The starting design was a 66-residue minibinder that laid its first helix and the following loop against a 2OG-Fe(II) oxygenase from Kangiellaceae. All structures here were modeled, so every effect on binding is a prediction rather than a measurement.

Target sequence: MQQSSLCFGQSSEIIQLKDAEIELLPHFLPAEEGGNLFENLLEAVDWQSETIRIAGVERLVPRLTAWYGDKGASYTYSGVIHHPIPWSEQLLALKKRIEQVCQTSFNSALFNLYRDGRDSVAWHSDDEPELGAKPIIASLSLGAPRSLQLKHKKHKDLRHKLTLTSGSLLVMRGDTQRCWQHQVPKEPAITEPRINITFRNIVTNHK

Starting binder sequence: SESNLTRAARVELIVLRRRLRRAAAEGRPLPSFEESMLEAAPDSEDDREGIRTAFEAEVRRLRRQQ

Predicted structure:
Amino acid sequence: MQQSSLCFGQSSEIIQLKDAEIELLPHFLPAEEGGNLFENLLEAVDWQSETIRIAGVERLVPRLTAWYGDKGASYTYSGVIHHPIPWSEQLLALKKRIEQVCQTSFNSALFNLYRDGRDSVAWHSDDEPELGAKPIIASLSLGAPRSLQLKHKKHKDLRHKLTLTSGSLLVMRGDTQRCWQHQVPKEPAITEPRINITFRNIVTNHK
Amino acid sequence: SESNLTRAARVELIVLRRRLRRAAAEGRPLPSFEESMLEAAPDSEDDREGIRTAFEAEVRRLRRQQ
């Protein structure tokens, strides 16, 4: 039997966690659209390696990245000004759709490519000062499903795990970045790549 | 050959080829395989050698087109 269009309505889930405001829209993009976007971005994005310094030693970040954004969304690191890549028409259209859902604007997006389950991101928060006190973070996932683990910074027994599937949008608000850390752990059994696009608003500190 | 690479190795090769082509188009020096593989961590030596072969073939191709 054919299903009516009423069955394709957006569903969302509020993740009930202390000191967090988290919403998951598991079907933000239809599967075909998400798959097409994944393949297009894999080919189109100039994926960069990144290094970080730990105890005086430079180490490769276990993933590839790219940074897109508005002209004014620059930041300075170690005396060097870093400028984002300008939005493409496709990315601007995607950004506007996400802004509509989130009821806010975003001026930057960090792209992450997890080539397979060996790539990861360690425990962190999106709590840099240039993001403001209560940042709204919108994270679109494409490709292979990956786990997102969350832990409370003060209450070590408060932990949560989400599976971020292709086409899903995760929206974090309120005190989430102040009170929680998150990671994408290694998952050696996963052989397929994942792209994550994390939309953020870089707030100038002149205001 | 490329046909024997794992999916992750094929993704890696796509990324490396694009970097090579962009560097060539912008007149920048082409990186060596060793420099490029500091950024990648293939599973097996077979995958690593498969990527090396394809990478170096692409470098030779780009140099001939100059």

Along that helix, binder Val11 rested on target Leu42, Arg115 and Pro193, and binder Val15 on target Trp47 and Leu64. Salt bridges surrounded this center: binder Arg7, Glu12, Arg18 and Arg22 paired with target Glu192, Arg115, Glu43 and Asp46, respectively. The binder's loop reached target Ser49, Leu60 and Arg118. This design was the initial lead, and each mutant was built on and compared with the current lead.

The first mutant combined Arg18Tyr and Leu38Glu. Binder Arg18 had engaged both the side chain and backbone of target Glu43, while binder Leu38 had grazed target Leu60. The paired substitutions reduced predicted affinity. The mutant could not be placed reliably on the target, and this comparison alone could not separate the two changes.

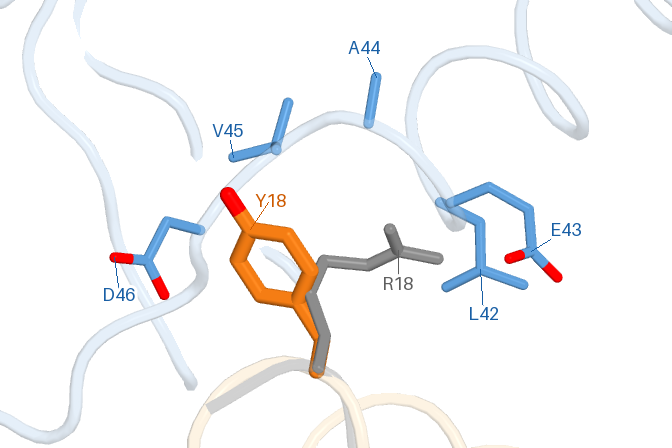
Arg18Tyr overlaid on the earlier pose, with the old side chain gray, the new one orange and target Leu42 through Asp46 blue. The close-ups each come from a single predicted structure, whose polar contacts are dashed; the description keeps to bonds found in a majority of the models.

Arg18Tyr was then made alone, replacing the same partner of target Glu43. This variant was a worse predicted binder than the current lead. Again no dependable pose emerged, so tyrosine was sufficient for a loss, perhaps because its large, rigid ring fitted poorly where arginine could bend.

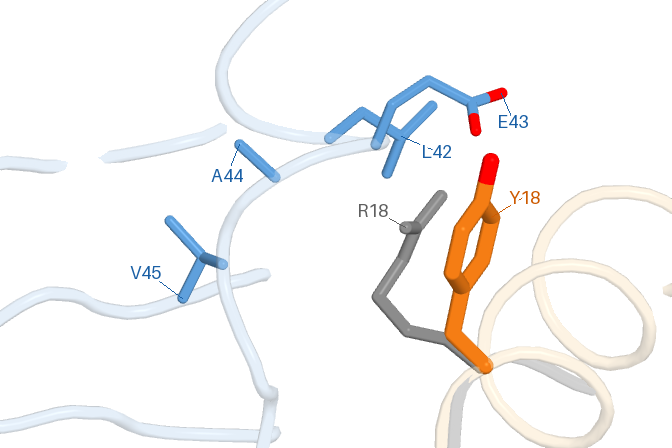
Arg18Tyr overlaid on the earlier pose beside target Leu42 through Val45.

Next, Arg18Tyr was paired with Pro42Glu, at a binder loop position with no lasting target contact. The computed effect on binding was unfavorable. The placement was uncertain, and the added glutamate had not rescued the tyrosine.

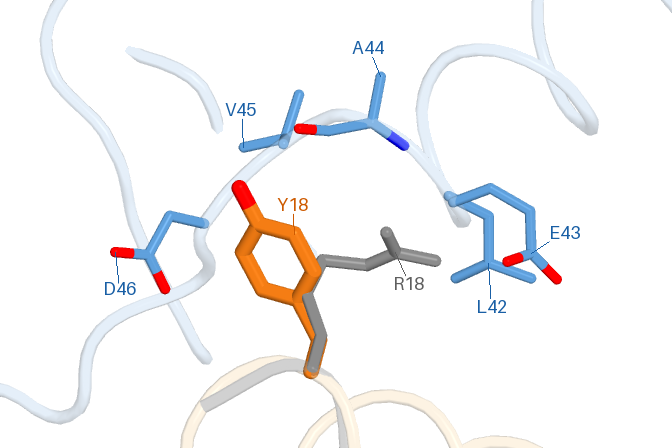
Arg18Tyr superimposed on the earlier pose near target Leu42 through Asp46.

Arg19Val came with Leu38Tyr. Binder Arg19 had hydrogen-bonded to the target's Trp47 backbone and Ser49, and binder Leu38 had brushed target Leu60. Swapped into the current lead, the changes impaired modeled binding. No trustworthy pose resulted. Valine's side chain cannot make hydrogen bonds, a plausible cause, although the tyrosine may have contributed.

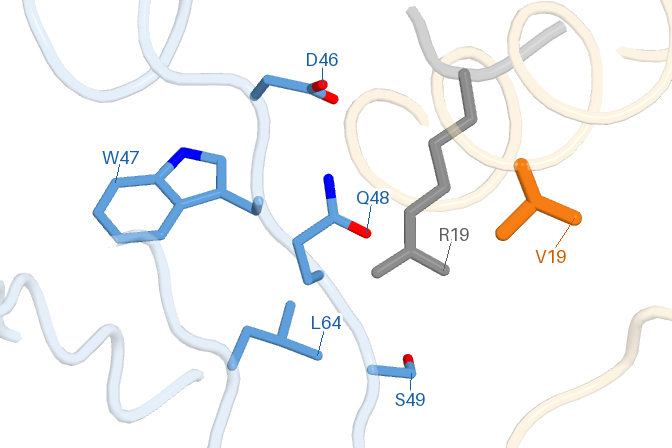
Arg19Val with target Asp46 through Ser49 and Leu64.

Arg18Met put a flexible, uncharged chain in place of the arginine paired with target Glu43. Predicted affinity showed no clear departure from the current lead, and the change was not kept. The binder took a different pose, with its Met18 against target Gln48 and Ser49. That new packing may have offset the lost salt bridge.

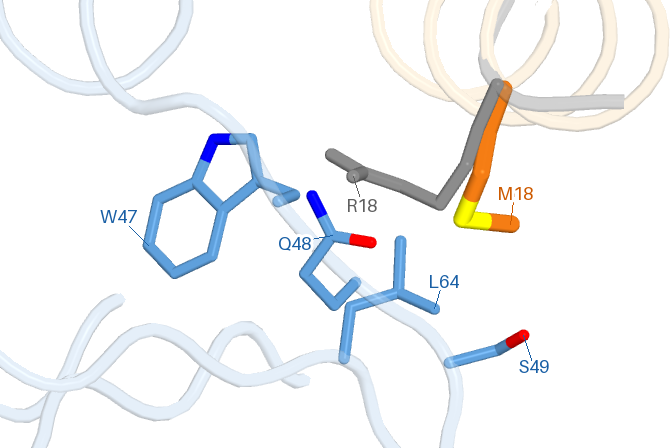
Arg18Met near target Trp47, Gln48, Ser49 and Leu64, with the old binder overlaid on the new pose.

Ser32Thr and Asp43Tyr both altered the binder's loop, where Ser32 had lacked a steady partner and Asp43 had formed a salt bridge with target Arg118. The substitutions enhanced predicted affinity, and this mutant became the current lead. Binder Thr32 found no partner either, and binder Tyr43 only skimmed target Arg115. Meanwhile binder Val11 lost its contact with target Leu42, and binder Arg19 its bond to target Ser49. These contacts did not explain the gain.

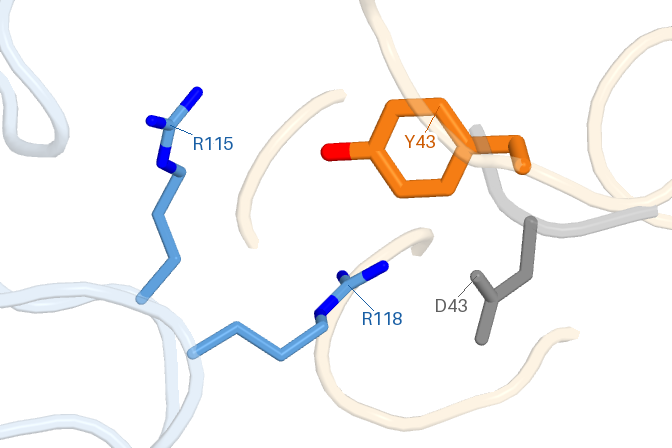
Asp43Tyr near target Arg115 and Arg118, with the old binder overlaid on the new pose.

Glu12Met replaced the helix residue that had formed a salt bridge with target Arg115. The variant was predicted to be a far better binder and became the current lead. Binder Met12 lightly touched target Leu64 and Arg115, and binder Val11 regained target Leu42. New salt bridges joined binder Arg7 to target Glu39, and binder Glu39 to target Arg115. Methionine probably suited the edge of the nonpolar patch better than a carboxylate, which is costly to strip of water.

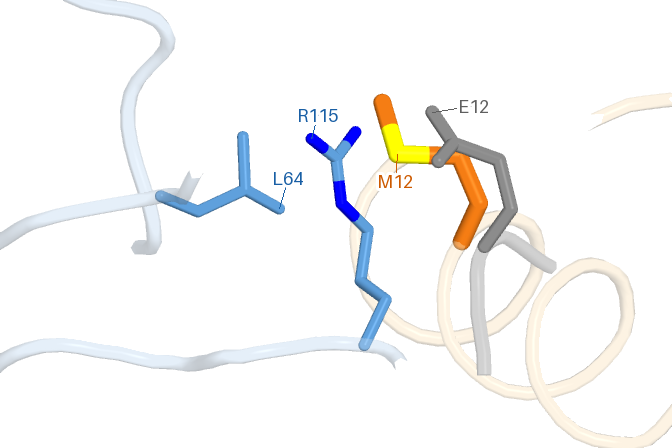
Glu12Met beside target Leu64 and Arg115.

Arg7Ser was combined with Glu39Tyr. Binder Arg7 had paired with target Glu39 and Glu192 and leaned on Pro193. Binder Glu39 had lain against target Leu60 and paired with Arg115, close to the target's like-charged Asp119. The computed effect was strongly unfavorable. Binder Ser7 hydrogen-bonded to target Glu192 and binder Tyr39 still met target Leu60, but the salt bridges were gone, a likely cause of the loss. Binder Leu38 also left target Leu60, and binder Tyr43 lost a hydrogen bond it had by then formed with target Arg115.

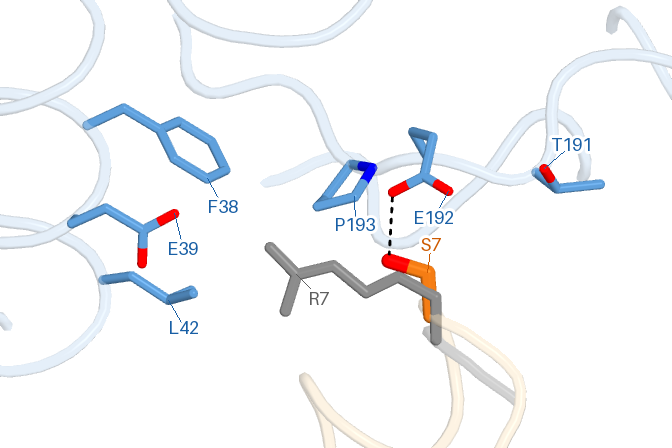
Arg7Ser among target Phe38, Glu39, Leu42 and Thr191 through Pro193.

Arg22His and Glu39Phe replaced the binder's salt-bridge partners for target Asp46 and Arg115, respectively. Introduced into the current lead, they severely impaired modeled binding. Binder His22 held no steady contact, and binder Phe39 settled on target Thr51 and Leu60, while binder Leu38 lost its hold on that leucine. Aromatic packing apparently could not repay the lost charge pairs, though neither change was tested alone.

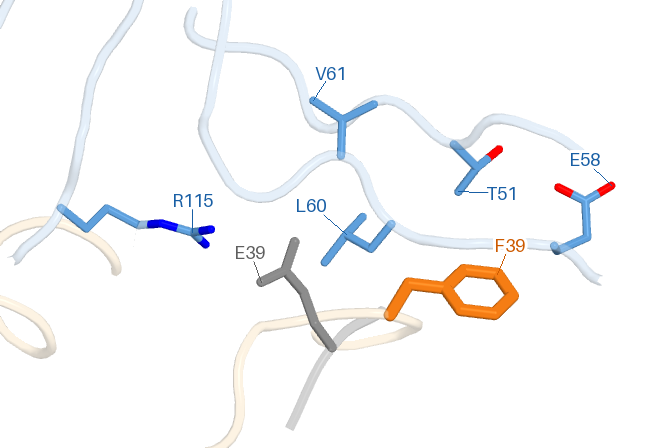
Glu39Phe with target Thr51, Glu58, Leu60, Val61 and Arg115.

Arg18His changed a residue that, in the current lead, had rested on target Ala44 and hydrogen-bonded to its backbone. Predicted affinity improved, and the change was carried forward. Binder His18 lay against target Val45 and Asp46. Its compact ring may have fitted this stretch of target loop better than the longer arginine and methionine or the bulkier tyrosine.

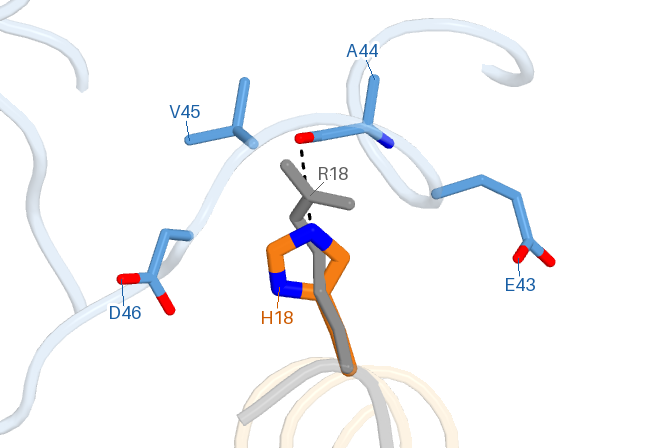
Arg18His beside target Glu43 through Asp46.

Leu38Pro altered a binder loop residue that had sat against target Leu60. The substitution sharply reduced predicted affinity. Binder Pro38 still touched the same leucine, so the contacts gave no explanation. Proline may have restricted the loop's backbone unfavorably.

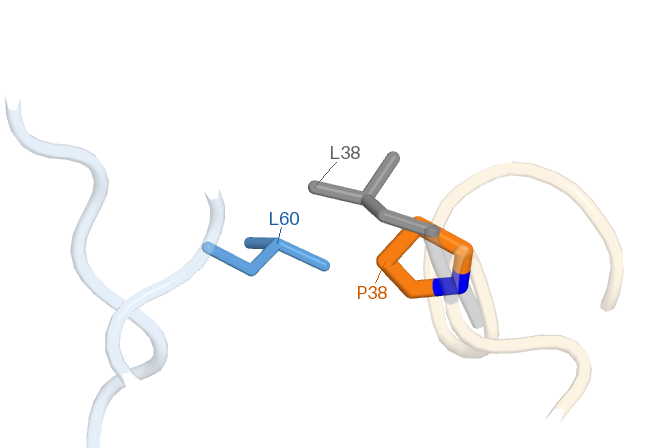
Leu38Pro next to target Leu60.

His18Arg was made together with Ile51Leu. Binder His18 had contacted target Val45 and Asp46, while Ile51, in the binder's second helix, had no regular target partner. The variant was a worse predicted binder than the current lead. Binder Arg18 returned to the backbone of target Ala44, and binder Leu51 stayed off the interface. The result agreed with the earlier preference for histidine, though an effect of the leucine could not be excluded.

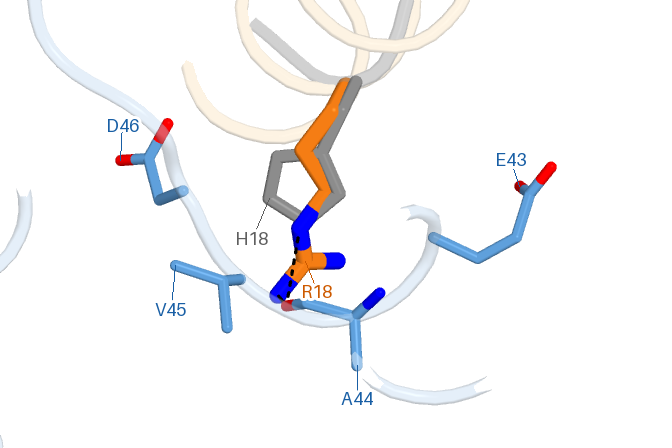
His18Arg beside target Glu43 through Asp46.

Met37Ala shortened a binder loop residue that had made no persistent target contact. The computed effect on binding was essentially nil, and the current lead was retained. Binder Ala37 was likewise unengaged, suggesting that this side chain mattered little. Binder Met12 gained packing with target Leu64, and binder Glu39 a hydrogen bond to target Ser49, without net benefit.

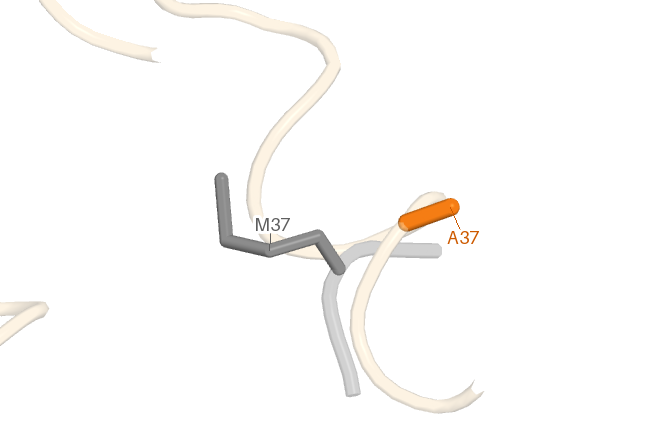
Met37Ala, with no target residue near enough to be drawn.

Arg19Glu reversed the charge of the residue that had bonded to the target's Trp47 backbone and Ser49. Placed in the current lead, the change greatly weakened modeled binding. No reliable pose was found. Glutamate cannot donate a hydrogen bond to a backbone carbonyl, and nearby target Asp46 may have repelled it.

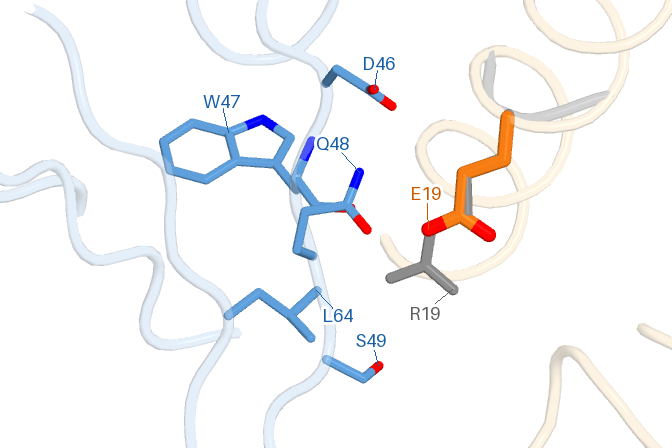
Arg19Glu overlaid on the earlier pose near target Asp46 through Ser49 and Leu64.

Ile14Lys was paired with His18Tyr. Binder Ile14 had covered target Leu42 and Glu43, and binder His18 had met target Val45 and Asp46. Predicted affinity declined steeply from the current lead, and the binding arrangement was left uncertain. Tyrosine had already fared poorly here, and lysine may have added the cost of a charge against target Leu42.

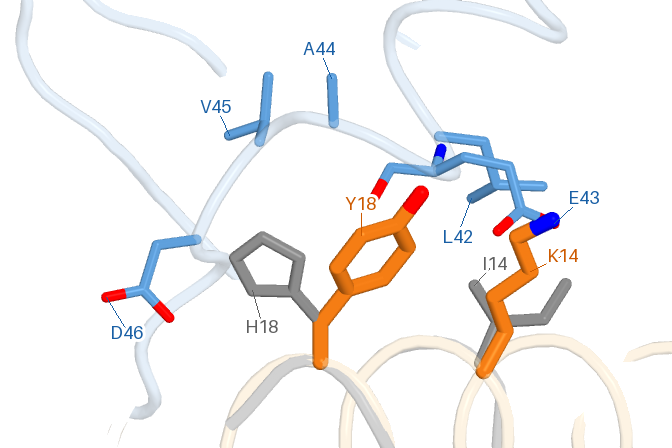
Ile14Lys and His18Tyr overlaid on the earlier pose along target Leu42 through Asp46.

Arg19Pro put proline in place of the helix residue bonded to target Trp47 and Ser49. The substitution greatly reduced predicted affinity. Binder Pro19 made no sustained contact, and binder Val11 lost packing with target Leu113. Beyond removing the hydrogen bonds, proline may have distorted the helix.

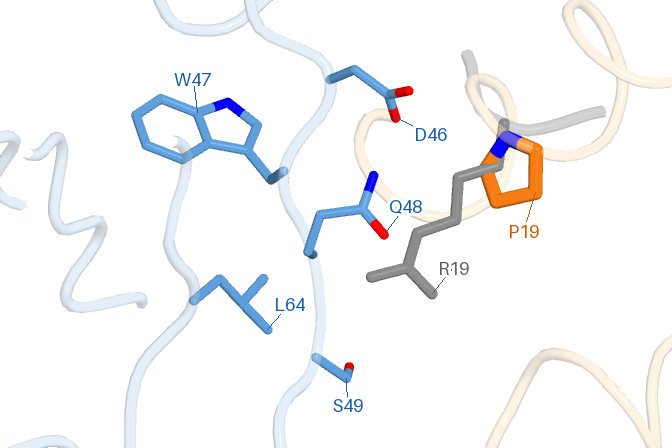
Arg19Pro with target Asp46 through Ser49 and Leu64.

Tyr43Leu replaced the binder loop residue that had hydrogen-bonded to target Arg115. The variant was predicted to bind far worse than the current lead. Binder Leu43 had no stable target contact, suggesting that tyrosine's reach and hydroxyl supplied something that nonpolar bulk alone could not.

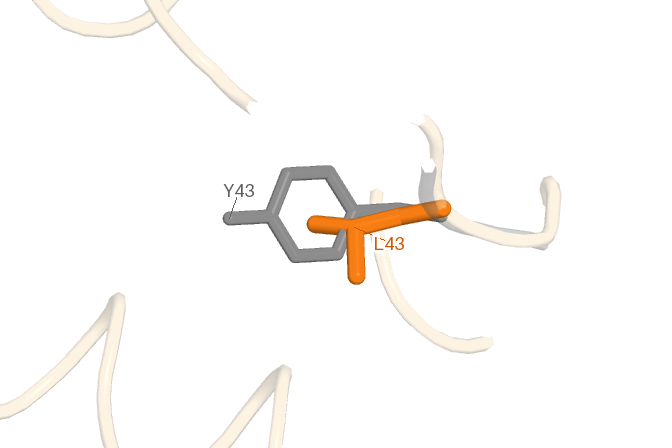
Tyr43Leu, with the old binder overlaid on the new pose and no target residue close enough to be drawn.

Arg19Gly removed the side chain that had reached target Trp47 and Ser49. The computed effect was strongly unfavorable, and the mutant could not be positioned with confidence. Glycine can loosen a helix, but the losses with every replacement here pointed to a shared cause, probably the missing arginine hydrogen bonds.

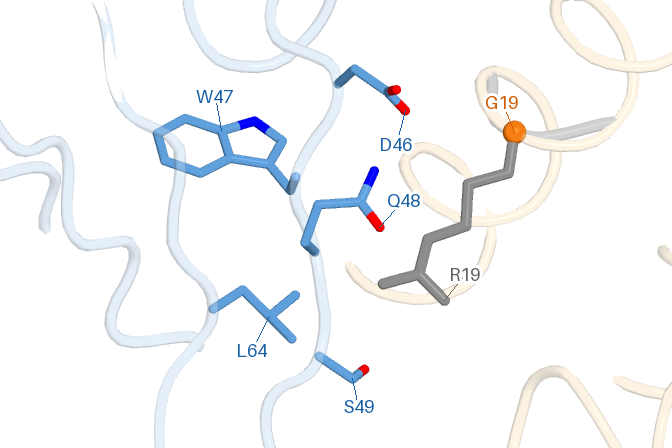
Arg19Gly overlaid on the earlier pose near target Asp46 through Ser49 and Leu64.

The best design overall carried Glu12Met, Arg18His, Ser32Thr and Asp43Tyr. It was predicted to bind far better than the starting design, with a confidently modeled interface.

Final binder sequence: SESNLTRAARVMLIVLRHRLRRAAAEGRPLPTFEESMLEAAPYSEDDREGIRTAFEAEVRRLRRQQ

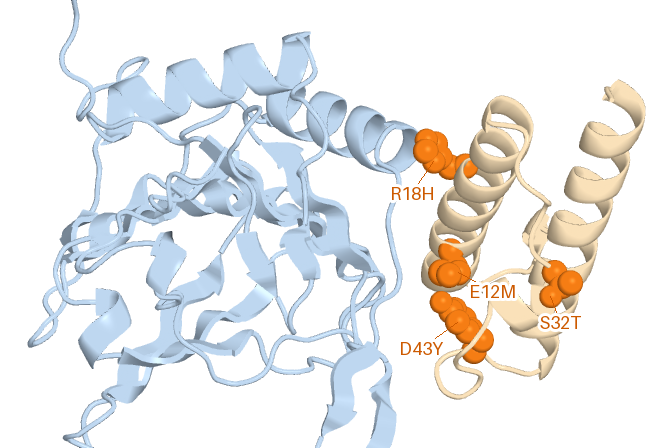
The final complex, with the target pale blue, the binder pale orange and side chains that differ from the start shown as orange spheres.

For this target, the predictions favored a helix with a nonpolar center: binder Val11, Ile14 and Val15 over the patch containing target Leu42, Trp47, Leu64 and Leu113. Beside it, they preferred methionine to glutamate at binder position 12, and a compact histidine at 18. Binder arginines held the rim, Arg7 at target Glu192, Arg22 at target Asp46 and, with the clearest support, Arg19 at the target's Trp47 backbone and Ser49. In the binder's loop, the favored residues were Leu38 and Glu39 against target Leu60, and Tyr43 bonded to target Arg115.

The predictions argued against replacing binder Arg19, and against tyrosine at binder position 18, proline at 38 or leucine at 43. On the weaker evidence of paired changes, they also disfavored lysine at 14, an aromatic ring at 39, and shorter side chains in place of binder Arg7 or Arg22.